# Fitting a nanobody to the strands of a CsgH-like domain

A valine sits exposed on a strand of the target, just ahead of a glutamine and a pair of glycines, offering a hydrophobic knob beside accessible backbone. The target is a CsgH-like domain-containing protein from the Rhizobium/Agrobacterium group. All structures and binding effects here are model predictions, not experimental results.

Target sequence: MIAALPPVHCIIEHHKETGGTMTLVPTIESDGRGEGSYQFEIFSNSSGNTSSNVQGGDFQKDDPGRLALSRSTVSVSPNGWSARLTVYGPNGEKLCVVSVP

Starting nanobody: EVQLVESGGGLVQPGGSLTLSCAASGFTLSSGYSAWYRQAPGKKRELVAGISRRGWIFYDDSVKGRFTISRDNAKNSVYLQMNSLRAEDTAVYYCARPAGDDKFSPQEVWGQGTLVTVSS

Predicted starting complex, target first:
Amino acid sequence: MIAALPPVHCIIEHHKETGGTMTLVPTIESDGRGEGSYQFEIFSNSSGNTSSNVQGGDFQKDDPGRLALSRSTVSVSPNGWSARLTVYGPNGEKLCVVSVP
Amino acid sequence: EVQLVESGGGLVQPGGSLTLSCAASGFTLSSGYSAWYRQAPGKKRELVAGISRRGWIFYDDSVKGRFTISRDNAKNSVYLQMNSLRAEDTAVYYCARPAGDDKFSPQEVWGQGTLVTVSS
């Protein structure tokens, strides 16, 4: 149960790959165990074009530390992208939200 | 062929109600995540509500208490009951199957969108 005492931190790990792609890893960090759901949105712009990707799913966190929720590789310009991760507990409570850059 | 088809949009006065429906074909909705998104002119598409494979439900703060998402597995459909509608709810509403890190949701699927206009 993640809604207990330890806070849950949302993290979007990101790194640029060769060839103009970006790898994004929406991640949670917490000392607690528990389960929940996430939504991950990726927005990119390129010369007047806008695209978006959405990911979502359930997770179960059994150990302290970081848990990667998914992994995405997208074609983006270096300064024309953003991403947002929102994490919910089983009862729909928002546990954390983060946007990058 | 994989498809989501929305229906139920329309013009409604502030304070009114509307039910959106989304029927899936070519895949089973309950094998993954289902969500409603909306996009108003000039704004980014935003999450409205979702229901997980396990049936866990969440809402954006702006609609919590006014909107209800539900899923009918026998009809392979997901619904959005919208009550106490406000002008700010005016948008094209999209049903979606977000991509998941599993074999049942290998790529995102979107419906065509249904317009909801809330106006006096």

Numbering runs sequentially along each chain, without an antibody scheme. That valine, target V54, lies against binder Y37, P98, E108 and W110, while binder A99 pairs with the backbone of target V54 and G56. CDR2 covers the target's acidic E35 and D58. Each round modifies the current lead, initially this starting nanobody; substitutions are always in the binder.

## Round 1: P98F

P98, in CDR3, rests on target V54 and Q55. With phenylalanine, computed binding goes down sharply. No reliable pose emerges; in these surroundings, proline may hold the loop in a shape that fits.

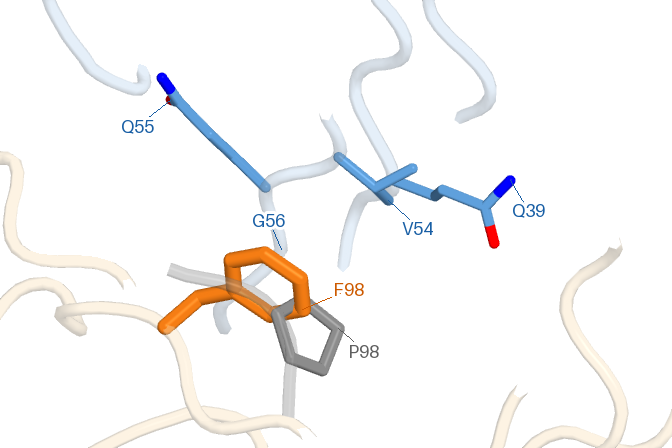
P98F near target Q39, V54, Q55 and G56, with the old side chain gray, the new one orange and target residues blue. Here and below, any dashes link polar atoms that lie close in one sampled model; the text follows the consensus of the predictions, so the two can differ.

## Round 2: S52N and D101R

Binder S52, in CDR2, hydrogen-bonds to target D58, and CDR3's D101 grazes target L69. The pair underperforms badly in silico. The binder cannot be placed with confidence, and neither substitution can be singled out.

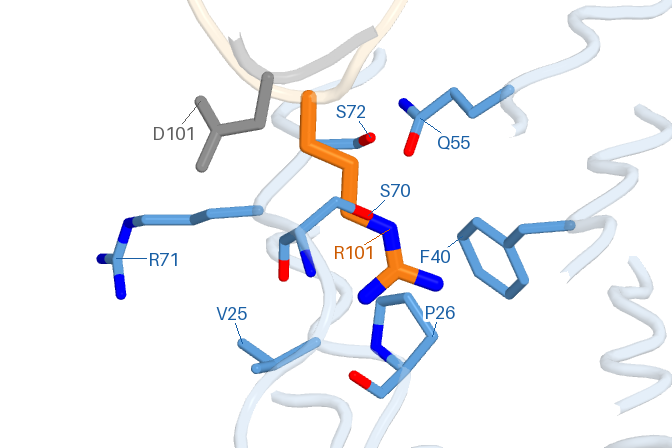
D101R laid onto the earlier design's pose, near target F40, Q55, S70 and R71.

## Round 3: W56M and P98I

CDR2's W56 spreads over target E35, G36, D58 and P90, while P98 meets target V54 and Q55. The combination is predicted to impair binding severely. Its pose is uncertain; losing either the broad indole or the proline's constraint could be responsible.

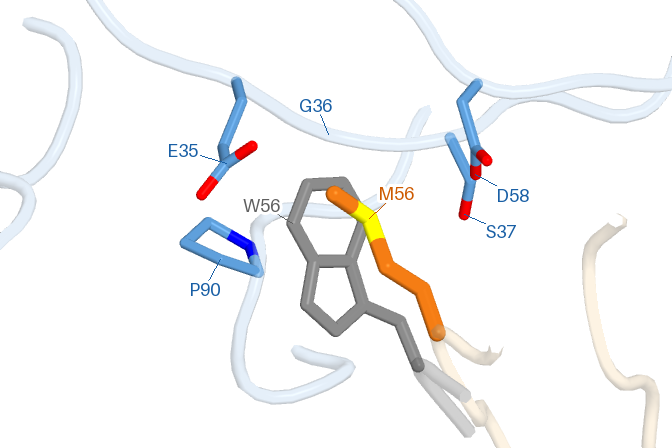
W56M beside target E35, G36, D58 and P90.

## Round 4: S52P

Proline replaces the serine whose hydroxyl reaches target D58. This is computed to be highly unfavorable. There is no dependable complex to inspect, but proline may distort the start of CDR2.

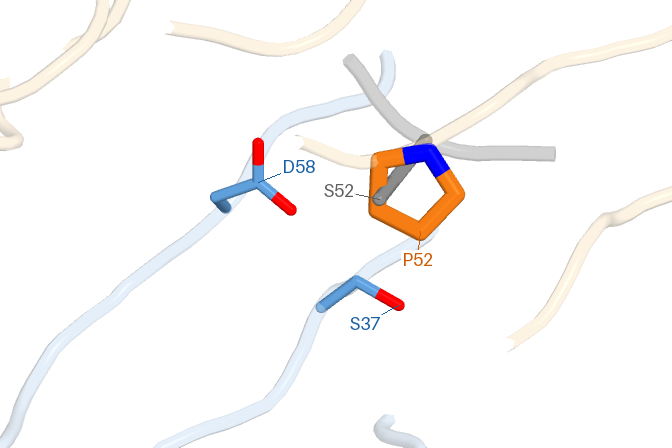
S52P with target S37 and D58.

## Round 5: P98N

Asparagine replaces the proline lying against target V54 and Q55. Computed binding drops steeply. The binder finds no convincing pose, plausibly because asparagine supplies neither a rigid backbone nor a nonpolar surface.

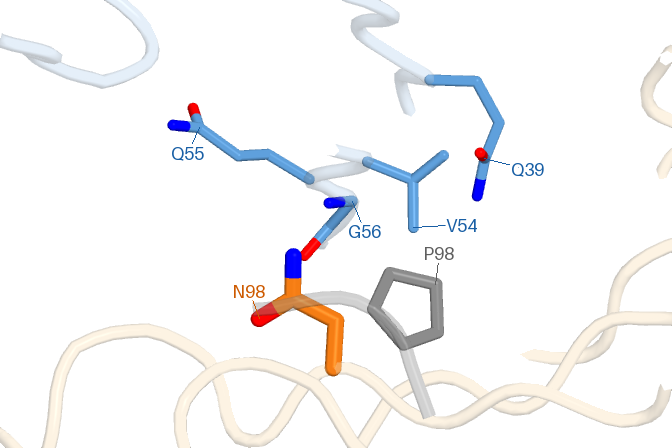
P98N superposed on the earlier design's pose, near target Q39, V54, Q55 and G56.

## Round 6: W56S and D101P

W56 covers target E35, G36, D58 and P90; D101 only skims target L69. This variant underperforms in silico. S56 scarcely reaches target P90, and P101 brushes target Y38 and L69 through R71. Binder Y33, F58 and E108 also lose interactions. The missing indole is a plausible cause, though this round alone cannot establish that.

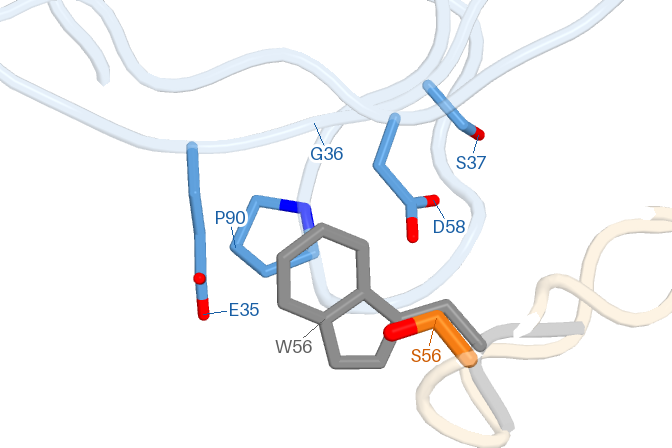
W56S facing target E35, G36, D58 and P90.

## Round 7: Y59F

Y59, in CDR2, makes glancing contact with target Y88. Removing its hydroxyl leaves computed binding about the same, and the substitution is not kept. F59 touches that tyrosine just as lightly, suggesting the hydroxyl contributes little.

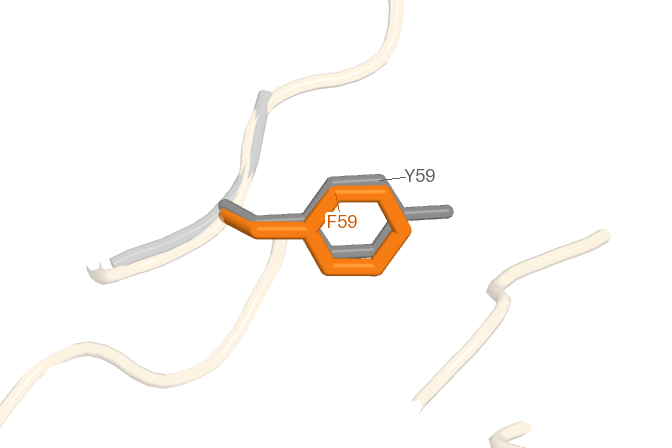
Y59F, with no target residue close enough to draw.

## Round 8: Y33L and P98G

CDR1's Y33 hydrogen-bonds to target Q39 and lies against target G56; P98 contacts target V54 and Q55. Together the substitutions are computed to be strongly unfavorable. No trustworthy pose results. Leucine's side chain cannot hydrogen-bond and glycine loosens the loop, so either could contribute.

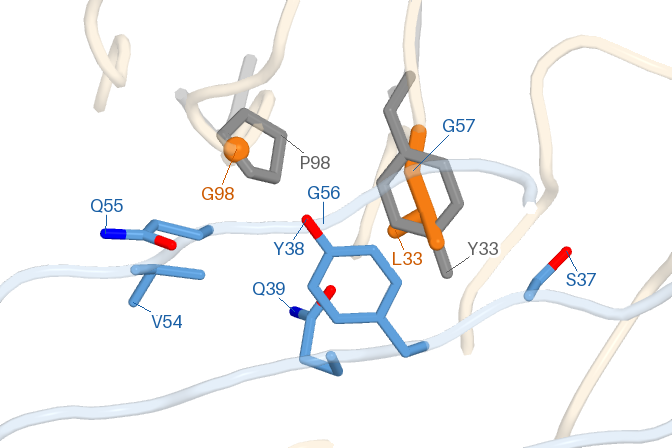
Y33L and P98G near target Q39, V54, Q55 and G56.

## Round 9: A99Y

A99, in CDR3, makes main-chain hydrogen bonds with target V54 and G56. Tyrosine is predicted to impair binding greatly. The pose becomes unreliable, perhaps because a large ring does not fit where the backbones approach so closely.

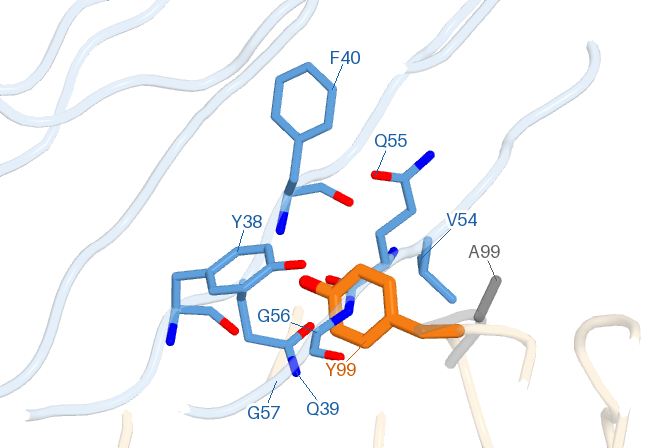
A99Y laid onto the earlier design's pose, beside target Y38, F40, V54 and G56.

## Round 10: R54Q and E108T

CDR2's R54 forms a salt bridge with target E35. CDR3's E108 leans on target N53 and V54, hydrogen-bonding to the valine's backbone. Computed binding goes far down. Without a credible pose, lost charge pairing and shortened reach both remain possible explanations.

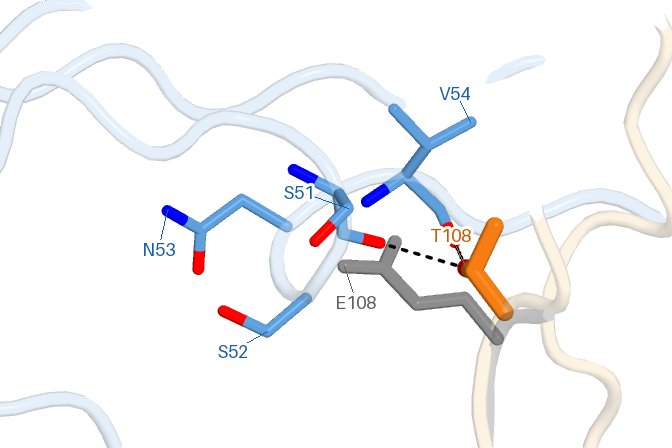
E108T alongside target S51, S52, N53 and V54.

## Round 11: D101P

D101, at the fringe of the interface by target L69, now becomes proline on its own. The variant outperforms the starting design in silico and becomes the current lead.

P101 lightly touches target Y38, G56 and L69 through R71. Binder Y33 leaves target Q39 for the backbone of target G57, and binder S52 gives up its hydrogen bond to target D58. With such faint direct contacts, proline may act by stiffening CDR3. This also points to W56S as the liability in round 6.

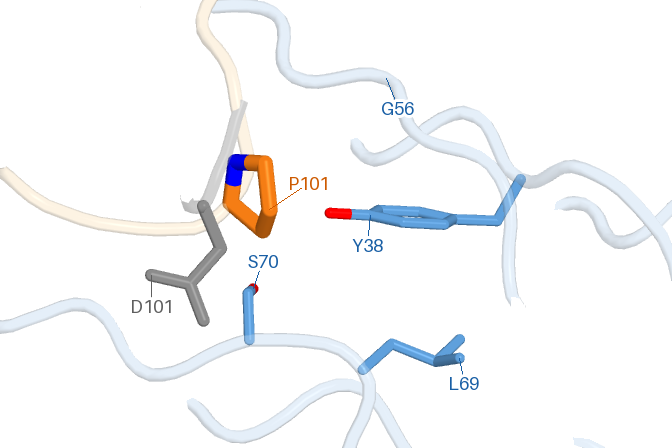
D101P near target Y38, G56, L69 and S70.

## Round 12: P98F

With P101 in place, P98 still sits on target V54 and Q55. Phenylalanine is again computed to be very unfavorable. No well-defined pose appears, so P101 apparently does not help accommodate the ring.

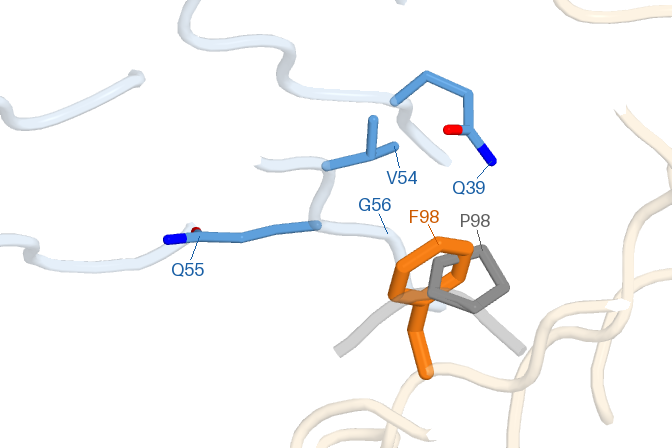
P98F beside target Q39, V54, Q55 and G56.

## Round 13: Y33Q and P98F

In the current lead, Y33 lies over target G56 and G57, hydrogen-bonding to target S37, D58 and the G57 backbone. P98 contacts target V54 and Q55. The pair is predicted to improve binding, and both substitutions join P101 in the current lead.

Q33 hydrogen-bonds to target Q39 and the Y38 backbone, while F98 covers target V54 through G56. Binder Y37 gains a hydrogen bond to target E41, and binder R53 a salt bridge with target D58, although binder A99 loses its backbone pairing. Since F98 underperforms alongside Y33, the slimmer glutamine probably makes room for it in a rearranged interface. Y33Q alone is untested.

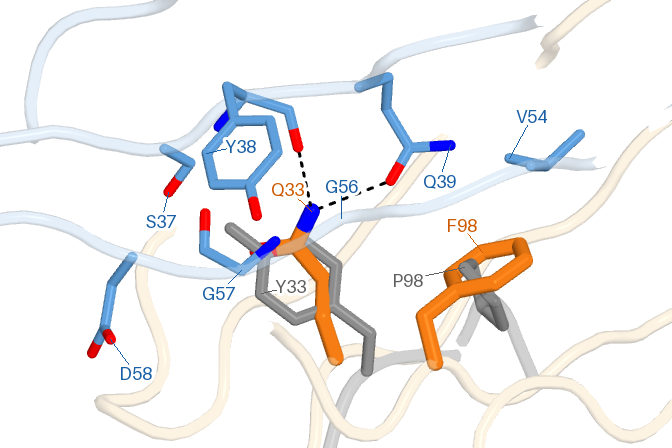
Y33Q and P98F with target Y38, Q39, V54, G56 and G57.

## Round 14: S52T and E108T

Binder S52 now only brushes target S37 and D58; E108 rests on target V54 and bonds to its backbone. The double threonine variant underperforms the current lead by a wide margin in silico. T52 presses against target D58, and T108 keeps the backbone bond but loses the packing. Binder Q33 and Y37 lose hydrogen bonds to target Y38 and E41, respectively, suggesting that one or both substitutions shift the interface.

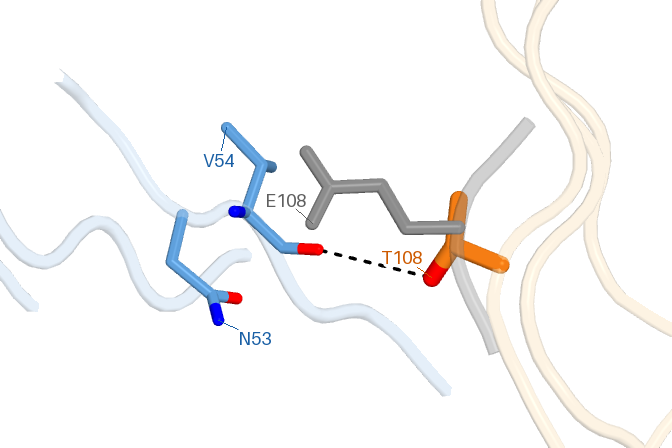
E108T next to target N53 and V54.

## Round 15: S31L

S31, in CDR1, has no persistent contact with the target. Leucine sends computed binding sharply down. It makes no stable contact either, yet binder Q33 slips off target G57, and binder W56 off target D58. These small changes do not explain so large an effect.

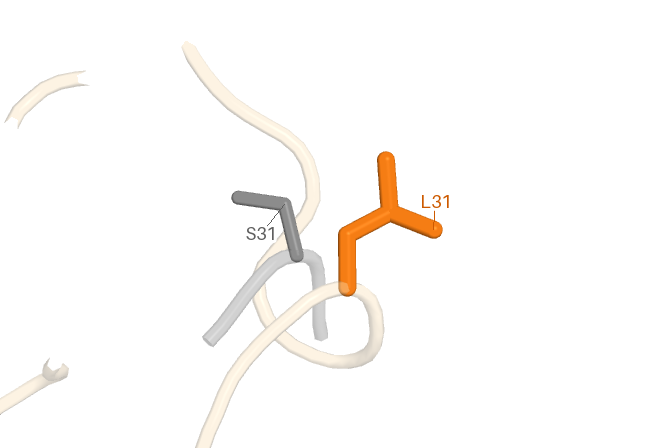
S31L, with no target residue near enough to show.

## Round 16: W56Y and E108F

W56 lies across target E35, G36, D58 and P90, and E108 holds the backbone of target V54. These substitutions are predicted to impair binding heavily. Y56 hydrogen-bonds to target E35 but leaves target D58; F108 touches the valine without the backbone bond. Binder Y37 also loses its bond to target E41. Either the smaller ring at 56 or the missing carboxylate at 108 could be at fault.

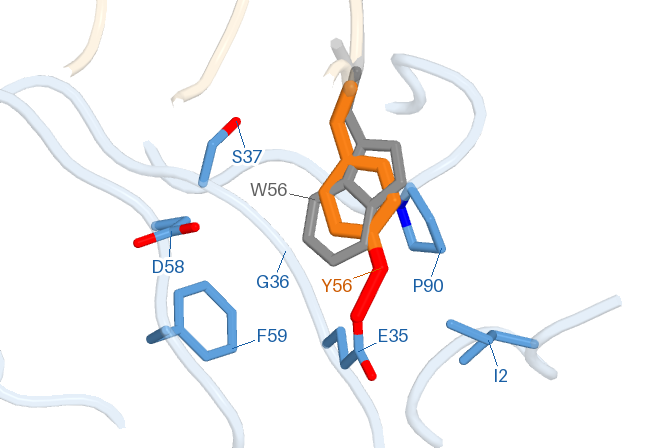
W56Y among target E35, G36, D58 and P90.

## Round 17: R54K

Binder R54 pairs with target E35 and rests against target D58. Lysine leaves computed binding essentially unchanged, so arginine stays. K54 forms salt bridges with both acids, suggesting that positive charge matters more here than shape.

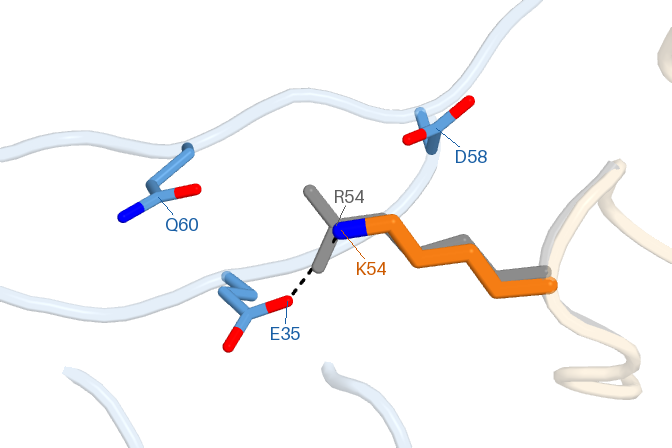
R54K with target E35, D58 and Q60.

## The resulting design: Y33Q, P98F and D101P

The best design carries these three substitutions, has a confidently predicted interface and far outperforms the start in silico.

Final sequence: EVQLVESGGGLVQPGGSLTLSCAASGFTLSSGQSAWYRQAPGKKRELVAGISRRGWIFYDDSVKGRFTISRDNAKNSVYLQMNSLRAEDTAVYYCARFAGPDKFSPQEVWGQGTLVTVSS

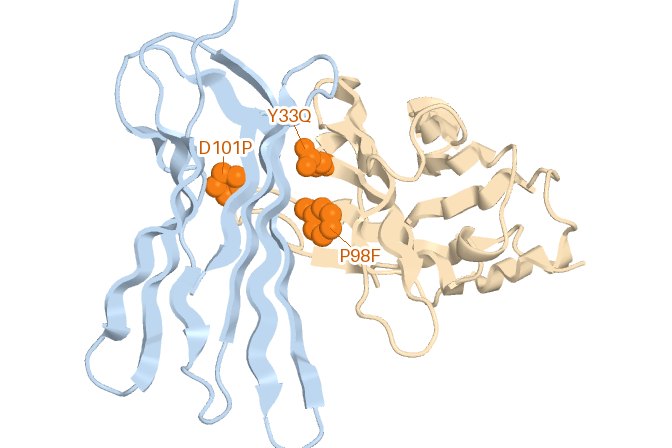
The final complex, target pale blue and binder pale orange, with the Y33Q, P98F and D101P side chains as orange spheres.

## What this target wants

The predictions favor aromatic cover around target V54, supplied by binder Y37, F98 and W110, with binder E108 bonding to the valine's backbone. Phenylalanine at 98 is favored only together with Q33, which engages target Y38 and Q39; with tyrosine at 33, proline is the best residue tried at 98. Proline is also favored at binder position 101.

At target E35 and D58, the modelled interface uses positive side chains, R53 and either arginine or lysine at 54, beside the broad ring of binder W56. Binder L47 and F58 cover target Q39 and Y88.

The predictions argue against serine at binder position 56, proline at 52, tyrosine at 99 and leucine at 31. Keeping binder S52, W56 and E108 is prudent, though E108 is only ever changed alongside another residue.